# Nanobody substitutions against an Achromobacter HicB-like antitoxin domain protein

The target was the HicB-like antitoxin of toxin-antitoxin system domain-containing protein from Achromobacter.

Target sequence: MQTAKWDFQIAQPERDGDEWRIGYTLISPIAGVPSESIAIDERFHSAHGAIAEATRLAQIHIADLNGEAPTFERPSDSEVPFDKDQRF

Starting nanobody, numbered sequentially: EVQLVESGGGLVQPGGSLRLSCAASDYSFSSYVHGWYRQAPGKGREFVAAILSNGRTIYADSVKGRFTISRDNSKNTVYLQMNSLRAEDTAVYYCAATLFSRGVKRYWGQGTQVTVSS

Predicted structure:
Amino acid sequence: MQTAKWDFQIAQPERDGDEWRIGYTLISPIAGVPSESIAIDERFHSAHGAIAEATRLAQIHIADLNGEAPTFERPSDSEVPFDKDQRF
Amino acid sequence: EVQLVESGGGLVQPGGSLRLSCAASDYSFSSYVHGWYRQAPGKGREFVAAILSNGRTIYADSVKGRFTISRDNSKNTVYLQMNSLRAEDTAVYYCAATLFSRGVKRYWGQGTQVTVSS
Repeated sequence: MQTAKWDFQIAQPERDGDEWRIGYTLISPIAGVPSESIAIDERFHSAHGAIAEATRLAQIHIADLNGEAPTFERPSDSEVPFDKDQRF
Repeated sequence: EVQLVESGGGLVQPGGSLRLSCAASDYSFSSYVHGWYRQAPGKGREFVAAILSNGRTIYADSVKGRFTISRDNSKNTVYLQMNSLRAEDTAVYYCAATLFSRGVKRYWGQGTQVTVSS
């Protein structure tokens, strides 16, 4: 209950041509362990889609680091970034 | 290089079941988060389920209680058991493998079509 846990902050999406890039920052709960910026090696079709998927990825990441189930609870029905040529 | 090959899609009646498989190439399989996404016509790709490196699972609200993700590390294979299928589950289903390290690197399968129709 008082155990500090990893958290995250979503970066501002940045335009890259007709596409968007985004990352997030992991926020360490441990003194002396610095925050870490995480790049996502994908591009997105919209800023909104970038934010939505980066949020999902960050939530998964901190759940893995914290050893618990993620807390996101809503279906992602339309905001997942989509690359028509399946860029990976 | 991570390579993912999906199978198990098809045509099924509402209320039916399908099991999708995702065979992965020989890599550090257990170090990745594996997941399933889907894309319906006219919609963006949406999250369905994931299984974390520690074995914990995550589901989109729309599939909780109906779908089950699992994996077999000895076969480098991820599964999606889909029960109580509905028309709105019709989509191309994609397997994904995500490495959370100094950056997020995600690899995608080719997709497999699931059609739920009477």

All structures and binding changes described here are computational predictions, not experimental observations.

## 1. G103F and V104G

Substituting G103F and V104G in CDR3 made the modelled interaction much weaker, and the starting design remained the current lead. Binder Gly103 had only grazed target Ile38 and Ala39, whereas Val104 had packed against target Tyr24, Ile40 and Leu57 and formed backbone hydrogen bonds with Ala39 and Asp41. The variant could not be placed reliably. Lost hydrophobic packing, crowding by phenylalanine, or both could have been responsible.

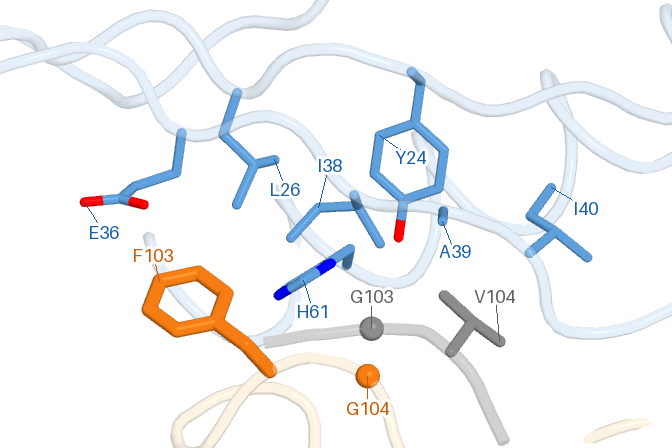
G103F and V104G near target Tyr24, Ile38, Ala39 and Ile40, with old side chains gray, new ones orange and target residues blue. The close-ups each come from a single predicted structure, whose polar contacts are dashed; the text counts only contacts that most of the models share.

## 2. F100S

With F100S in CDR3, the modelled interaction weakened sharply, and the variant was dropped. Binder Phe100 had rested on Leu57, Ile60 and His61 of a target helix. Serine left no dependable binding geometry, probably because it is too small and polar to cover this largely hydrophobic patch.

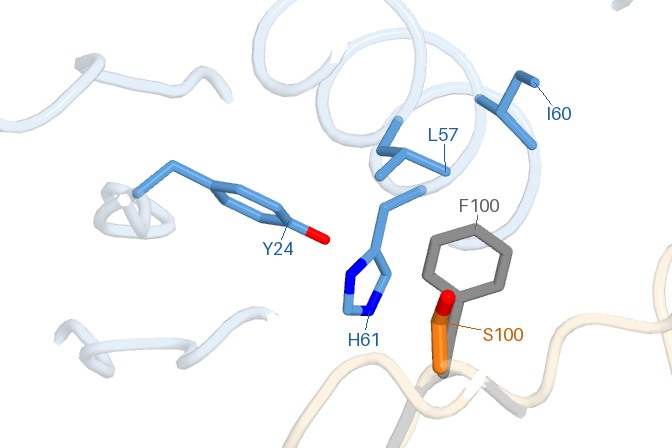
F100S beside target Leu57, Ile60 and His61.

## 3. R56H and K105R

The modelled interaction was essentially unchanged by R56H in CDR2 with K105R in CDR3, so neither was kept. Binder Arg56 had hydrogen-bonded to the backbone of target Gly67 and packed against Gly67 and Glu68; histidine instead lay against Glu68 and Ala69. Binder Arg105 preserved lysine's salt bridge to target Asp41, though not its packing. These exchanges appeared roughly to balance.

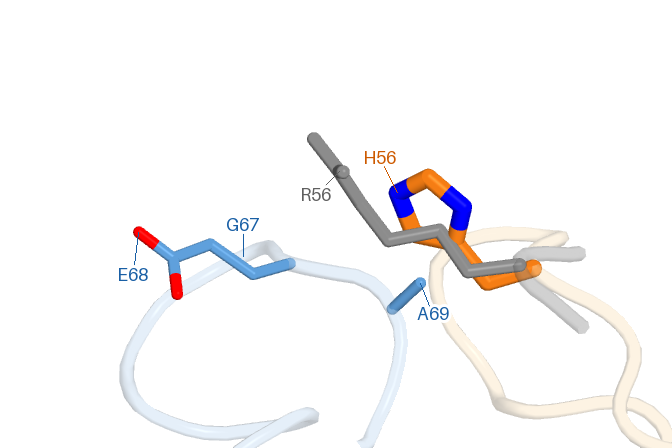
R56H beside target Gly67, Glu68 and Ala69.

## 4. R56H

R56H alone also left the modelled interaction about level, and the current lead stood. The binder shifted, with His56 again against target Glu68 and Ala69, while binder Tyr37 and Leu52 gained packing with target Glu53 and Pro70, respectively. Arginine's hydrogen bond to the target loop therefore seemed replaceable.

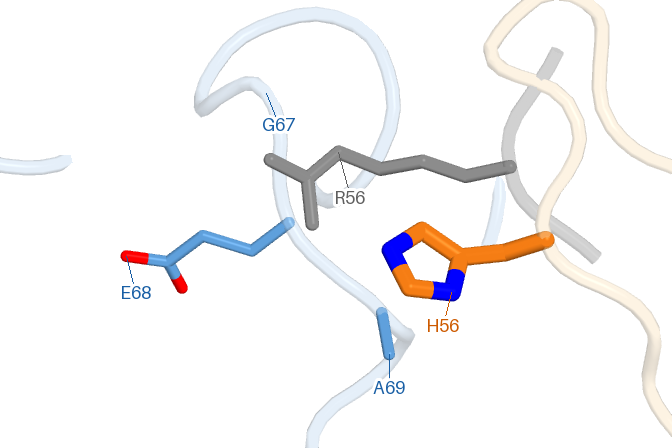
R56H on its own, with target Gly67, Glu68 and Ala69.

## 5. K105R and R106S

Combining K105R and R106S in CDR3 gave a weaker modelled interaction, and the pair was discarded. Binder Arg106 had formed salt bridges with target Glu42 and Glu53 and packed against Leu57. The binder moved, neither new residue held a stable contact, and binder Trp108 left target Phe88. Because K105R had been tolerated in variant 3, removing the positive charge at 106 was the likelier cause, although it was not tested alone.

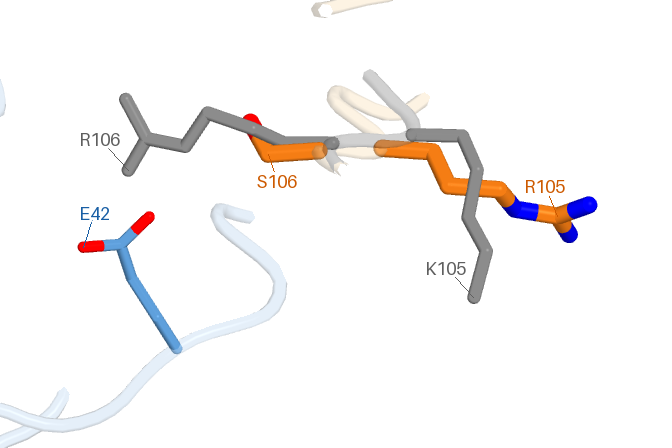
R106S and K105R near target Glu42, with the old binder superimposed on the new pose.

## 6. S53T and K105S

S53T in CDR2 with K105S in CDR3 strengthened the modelled interaction, and this variant became the current lead. Binder Thr53 retained serine's hydrogen bond to target Asp64, adding a backbone hydrogen bond and packing, plausibly helped by its extra methyl group. Binder Ser105 replaced the salt bridge to target Asp41 with a hydrogen bond. The contributions could not be separated, but a charge at 105 was evidently not required.

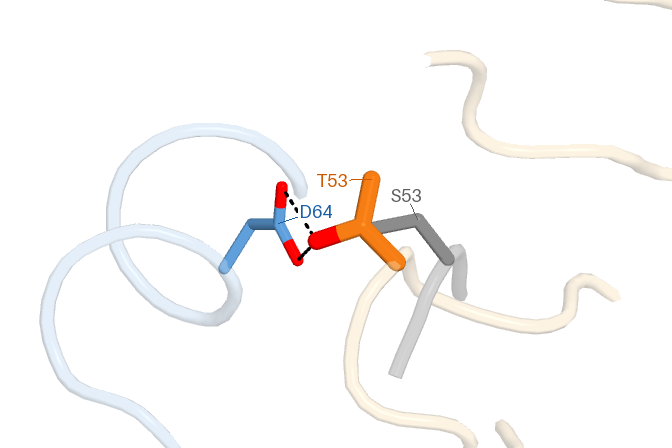
S53T beside target Asp64.

## 7. F100L and S105T

The modelled interaction became weaker with F100L and S105T, and neither was carried forward. Binder Leu100 still touched target Ile60 and His61 but no longer reached Leu57, while Thr105 kept the hydrogen bond to target Asp41. The contacts pointed toward poorer coverage of the helix by leucine, without isolating that effect.

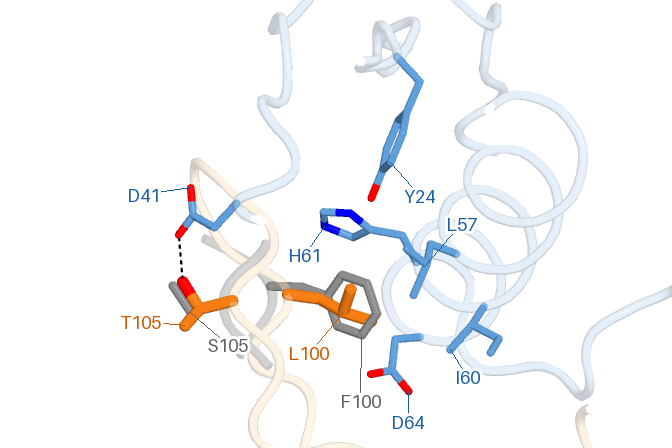
F100L and S105T with target Asp41, Leu57, Ile60 and His61.

## 8. R56G

R56G made no appreciable difference to the modelled interaction and was not adopted. Binder Gly56 had none of arginine's contacts with target Gly67 and Glu68, suggesting that they contributed little overall. A close approach between the like charges of binder Glu46 and target Asp77 also disappeared, but so it had in variant 7, making it a poor guide to outcome.

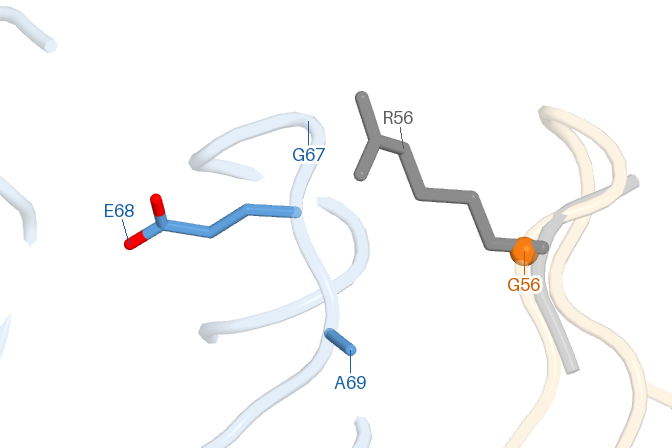
R56G beside target Gly67, Glu68 and Ala69.

## 9. F100L and R106G

Pairing F100L with R106G produced a far weaker modelled interaction, leaving the current lead in place. No reliable complex was obtained. The substitutions removed both the binder's aromatic ring over target Leu57, Ile60 and His61 and its salt bridges to target Glu42 and Glu53. The drop exceeded that of variant 7, consistent with an added cost from losing Arg106.

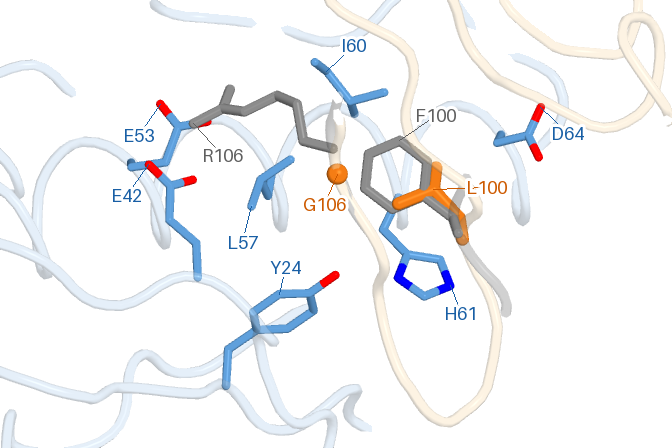
F100L and R106G with target Glu42, Glu53, Leu57, Ile60 and His61.

## 10. R56H and G103T

A stronger modelled interaction followed R56H with G103T, and both entered the current lead. Binder His56 lay against target Glu68 and Ala69 as before. Where glycine had made little contact, Thr103 packed against target Ala39 and Asp41, and neighbouring binder Arg102 gained a backbone hydrogen bond to Ala39. Threonine favors extended backbones and may have helped CDR3 pair with the target strand. The earlier neutrality of R56H suggested G103T as the source, though it was never tested alone.

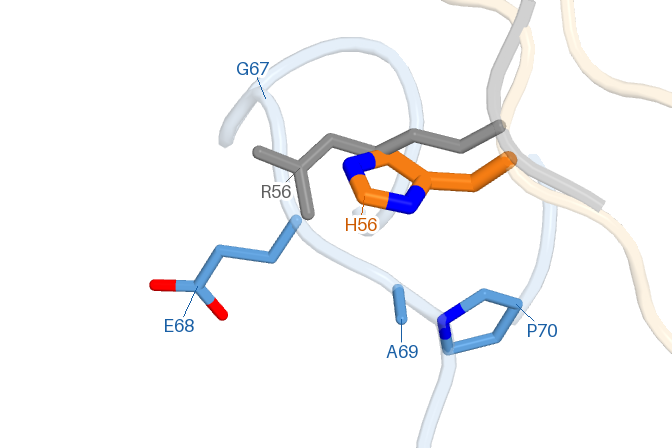
R56H beside target Gly67, Glu68, Ala69 and Pro70.

## 11. V33D

V33D in CDR1 greatly weakened the modelled interaction and was rejected. Binder Val33 had packed against target Ile60, and the aspartate variant had no well-defined placement. A carboxylate was probably unfavorable against this hydrophobic side chain, particularly with target Asp64 nearby.

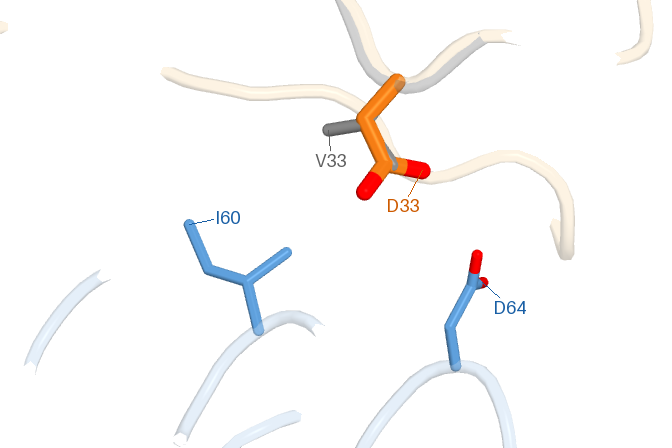
V33D near target Ile60 and Asp64, with the variant superimposed on the earlier design's pose.

## 12. F100W and R102I

F100W and R102I in CDR3 left the modelled interaction weaker, so the current lead was retained. Binder Trp100 kept target Ile60 and His61 and hydrogen-bonded to Asp64, but lost Leu57. Binder Ile102 preserved the backbone bond to target Ala39, while arginine's salt bridge with target Glu36 gave way to simple packing. Either loss may have outweighed the new contacts.

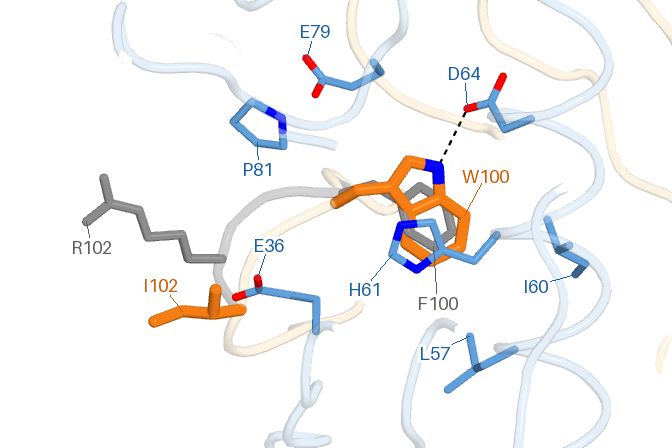
F100W and R102I with target Glu36, Leu57, Ile60, His61 and Asp64, the old binder superimposed on the new pose.

## 13. I58V

The modelled interaction grew stronger with I58V in CDR2, which was added to the current lead. Binder Val58 gave up isoleucine's contact with target Ile60 but stayed against Pro70 and Phe72. Binder Leu52 gained packing with target Asp64, and binder Asn54 gained hydrogen bonds with Ala63 and Asp64, although Thr103 lost contact with target Ala39. The shorter side chain may have let CDR2 settle more closely against the helix.

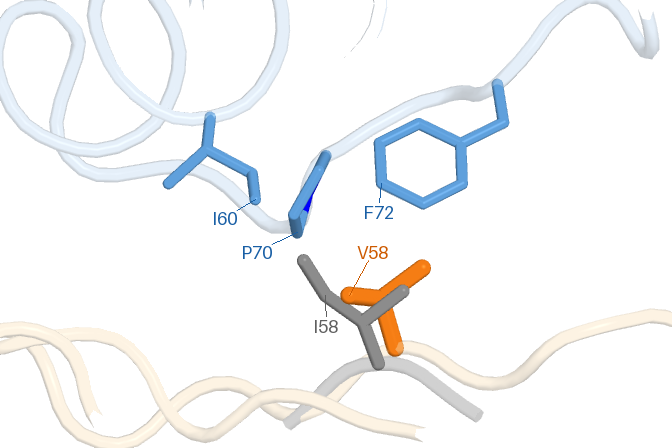
I58V beside target Ile60, Pro70 and Phe72.

## 14. S101L and R102N

After S101L and R102N in CDR3, the modelled interaction was far weaker, and both were discarded. Binder Ser101 had only brushed target Ile38 and His61, and Arg102 had bonded through its backbone to target Ala39. The variant gave no trustworthy pose. Leucine may have crowded the site or asparagine disturbed the loop, but the earlier contacts did not explain so large a loss.

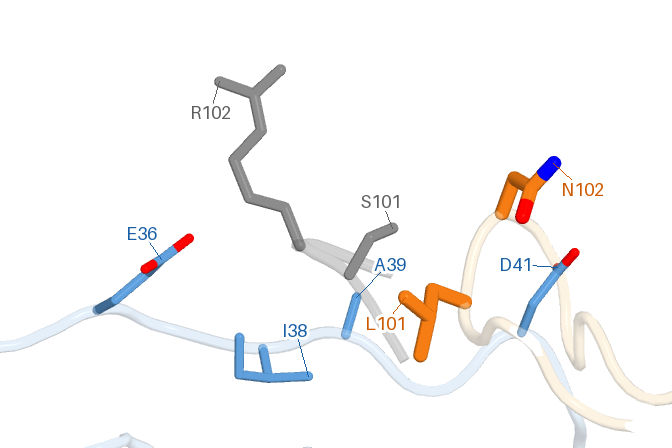
S101L and R102N near target Glu36, Ile38, Ala39 and Asp41, with the variant superimposed on the earlier design's pose.

## 15. V58Y and F100L

V58Y with F100L weakened the modelled interaction, and the current lead was unchanged. Binder Tyr58 kept target Pro70 but lost Phe72, as did binder Phe47, and the hydrogen bonds recently gained by binder Asn54 disappeared. Binder Leu100 touched target Ile60, His61 and Asp64 but again missed Leu57. Both excess bulk at 58 and reduced coverage at 100 were plausible causes.

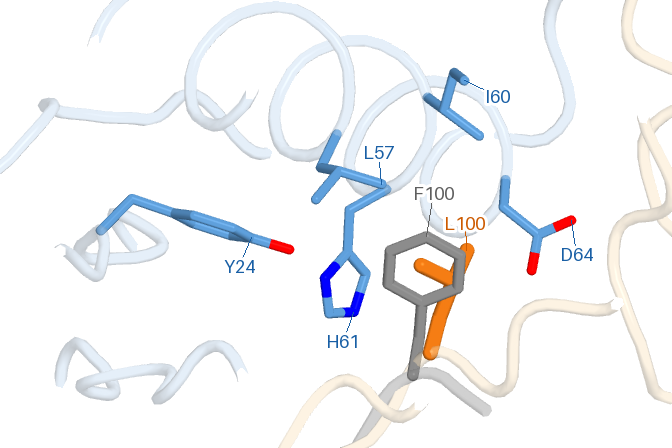
F100L with target Leu57, Ile60, His61 and Asp64.

## 16. V104K

V104K made the modelled interaction much weaker and was not kept. Binder Val104 had packed against target Tyr24 and Ile40 while its backbone paired with Ala39 and Asp41. Lysine yielded no convincing complex despite the acidic residues nearby, suggesting that the site needed a compact, nonpolar side chain.

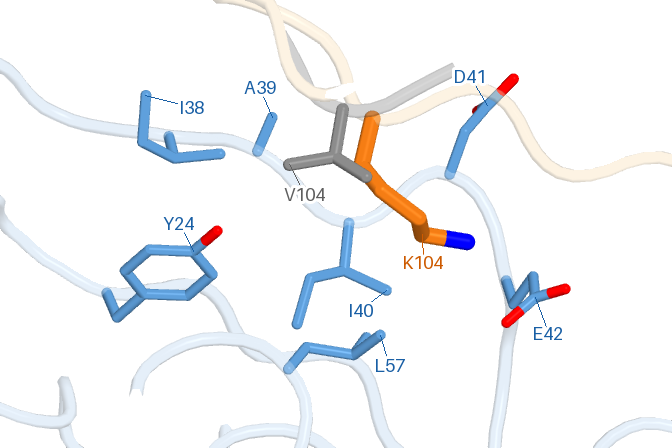
V104K among target Tyr24, Ala39, Ile40, Asp41 and Glu42.

## Final design and target preferences

The best design was variant 13, carrying S53T, R56H, I58V, G103T and K105S. Its modelled interaction was much stronger than that of the starting nanobody, and its interface was predicted with confidence.

Final sequence: EVQLVESGGGLVQPGGSLRLSCAASDYSFSSYVHGWYRQAPGKGREFVAAILTNGHTVYADSVKGRFTISRDNSKNTVYLQMNSLRAEDTAVYYCAATLFSRTVSRYWGQGTQVTVSS

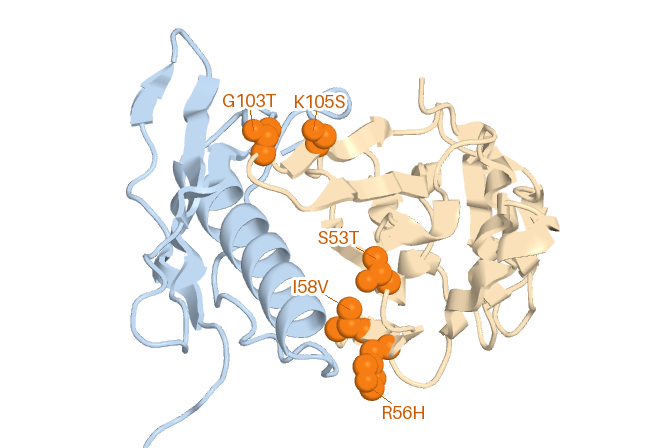
The final complex, with the target pale blue, the binder pale orange and side chains that differ from the start as orange spheres.

The predictions favored hydrophobic coverage of the target helix, with binder Phe100 across Leu57, Ile60 and His61 and binder Val33 on Ile60. Along the target strand, they favored binder Val104 against Tyr24 and Ile40, backbone pairing with Ala39 and Asp41, and probably threonine at binder position 103. Binder Arg106 supplied a positive charge that appeared important for target Glu42 and Glu53.

In CDR2, the favored arrangement had binder Thr53 and Asn54 hydrogen-bonding to target Asp64 and a small hydrophobic residue, Val58, against target Pro70 and Phe72. Binder positions 56 and 105 were more permissive, and neither needed a positive charge. The predictions argued most clearly against aspartate at binder position 33, lysine at 104 and serine at 100. Evidence from paired substitutions also discouraged other replacements of Phe100, removal of Arg106 and bulky residues at 58, 101 or 103.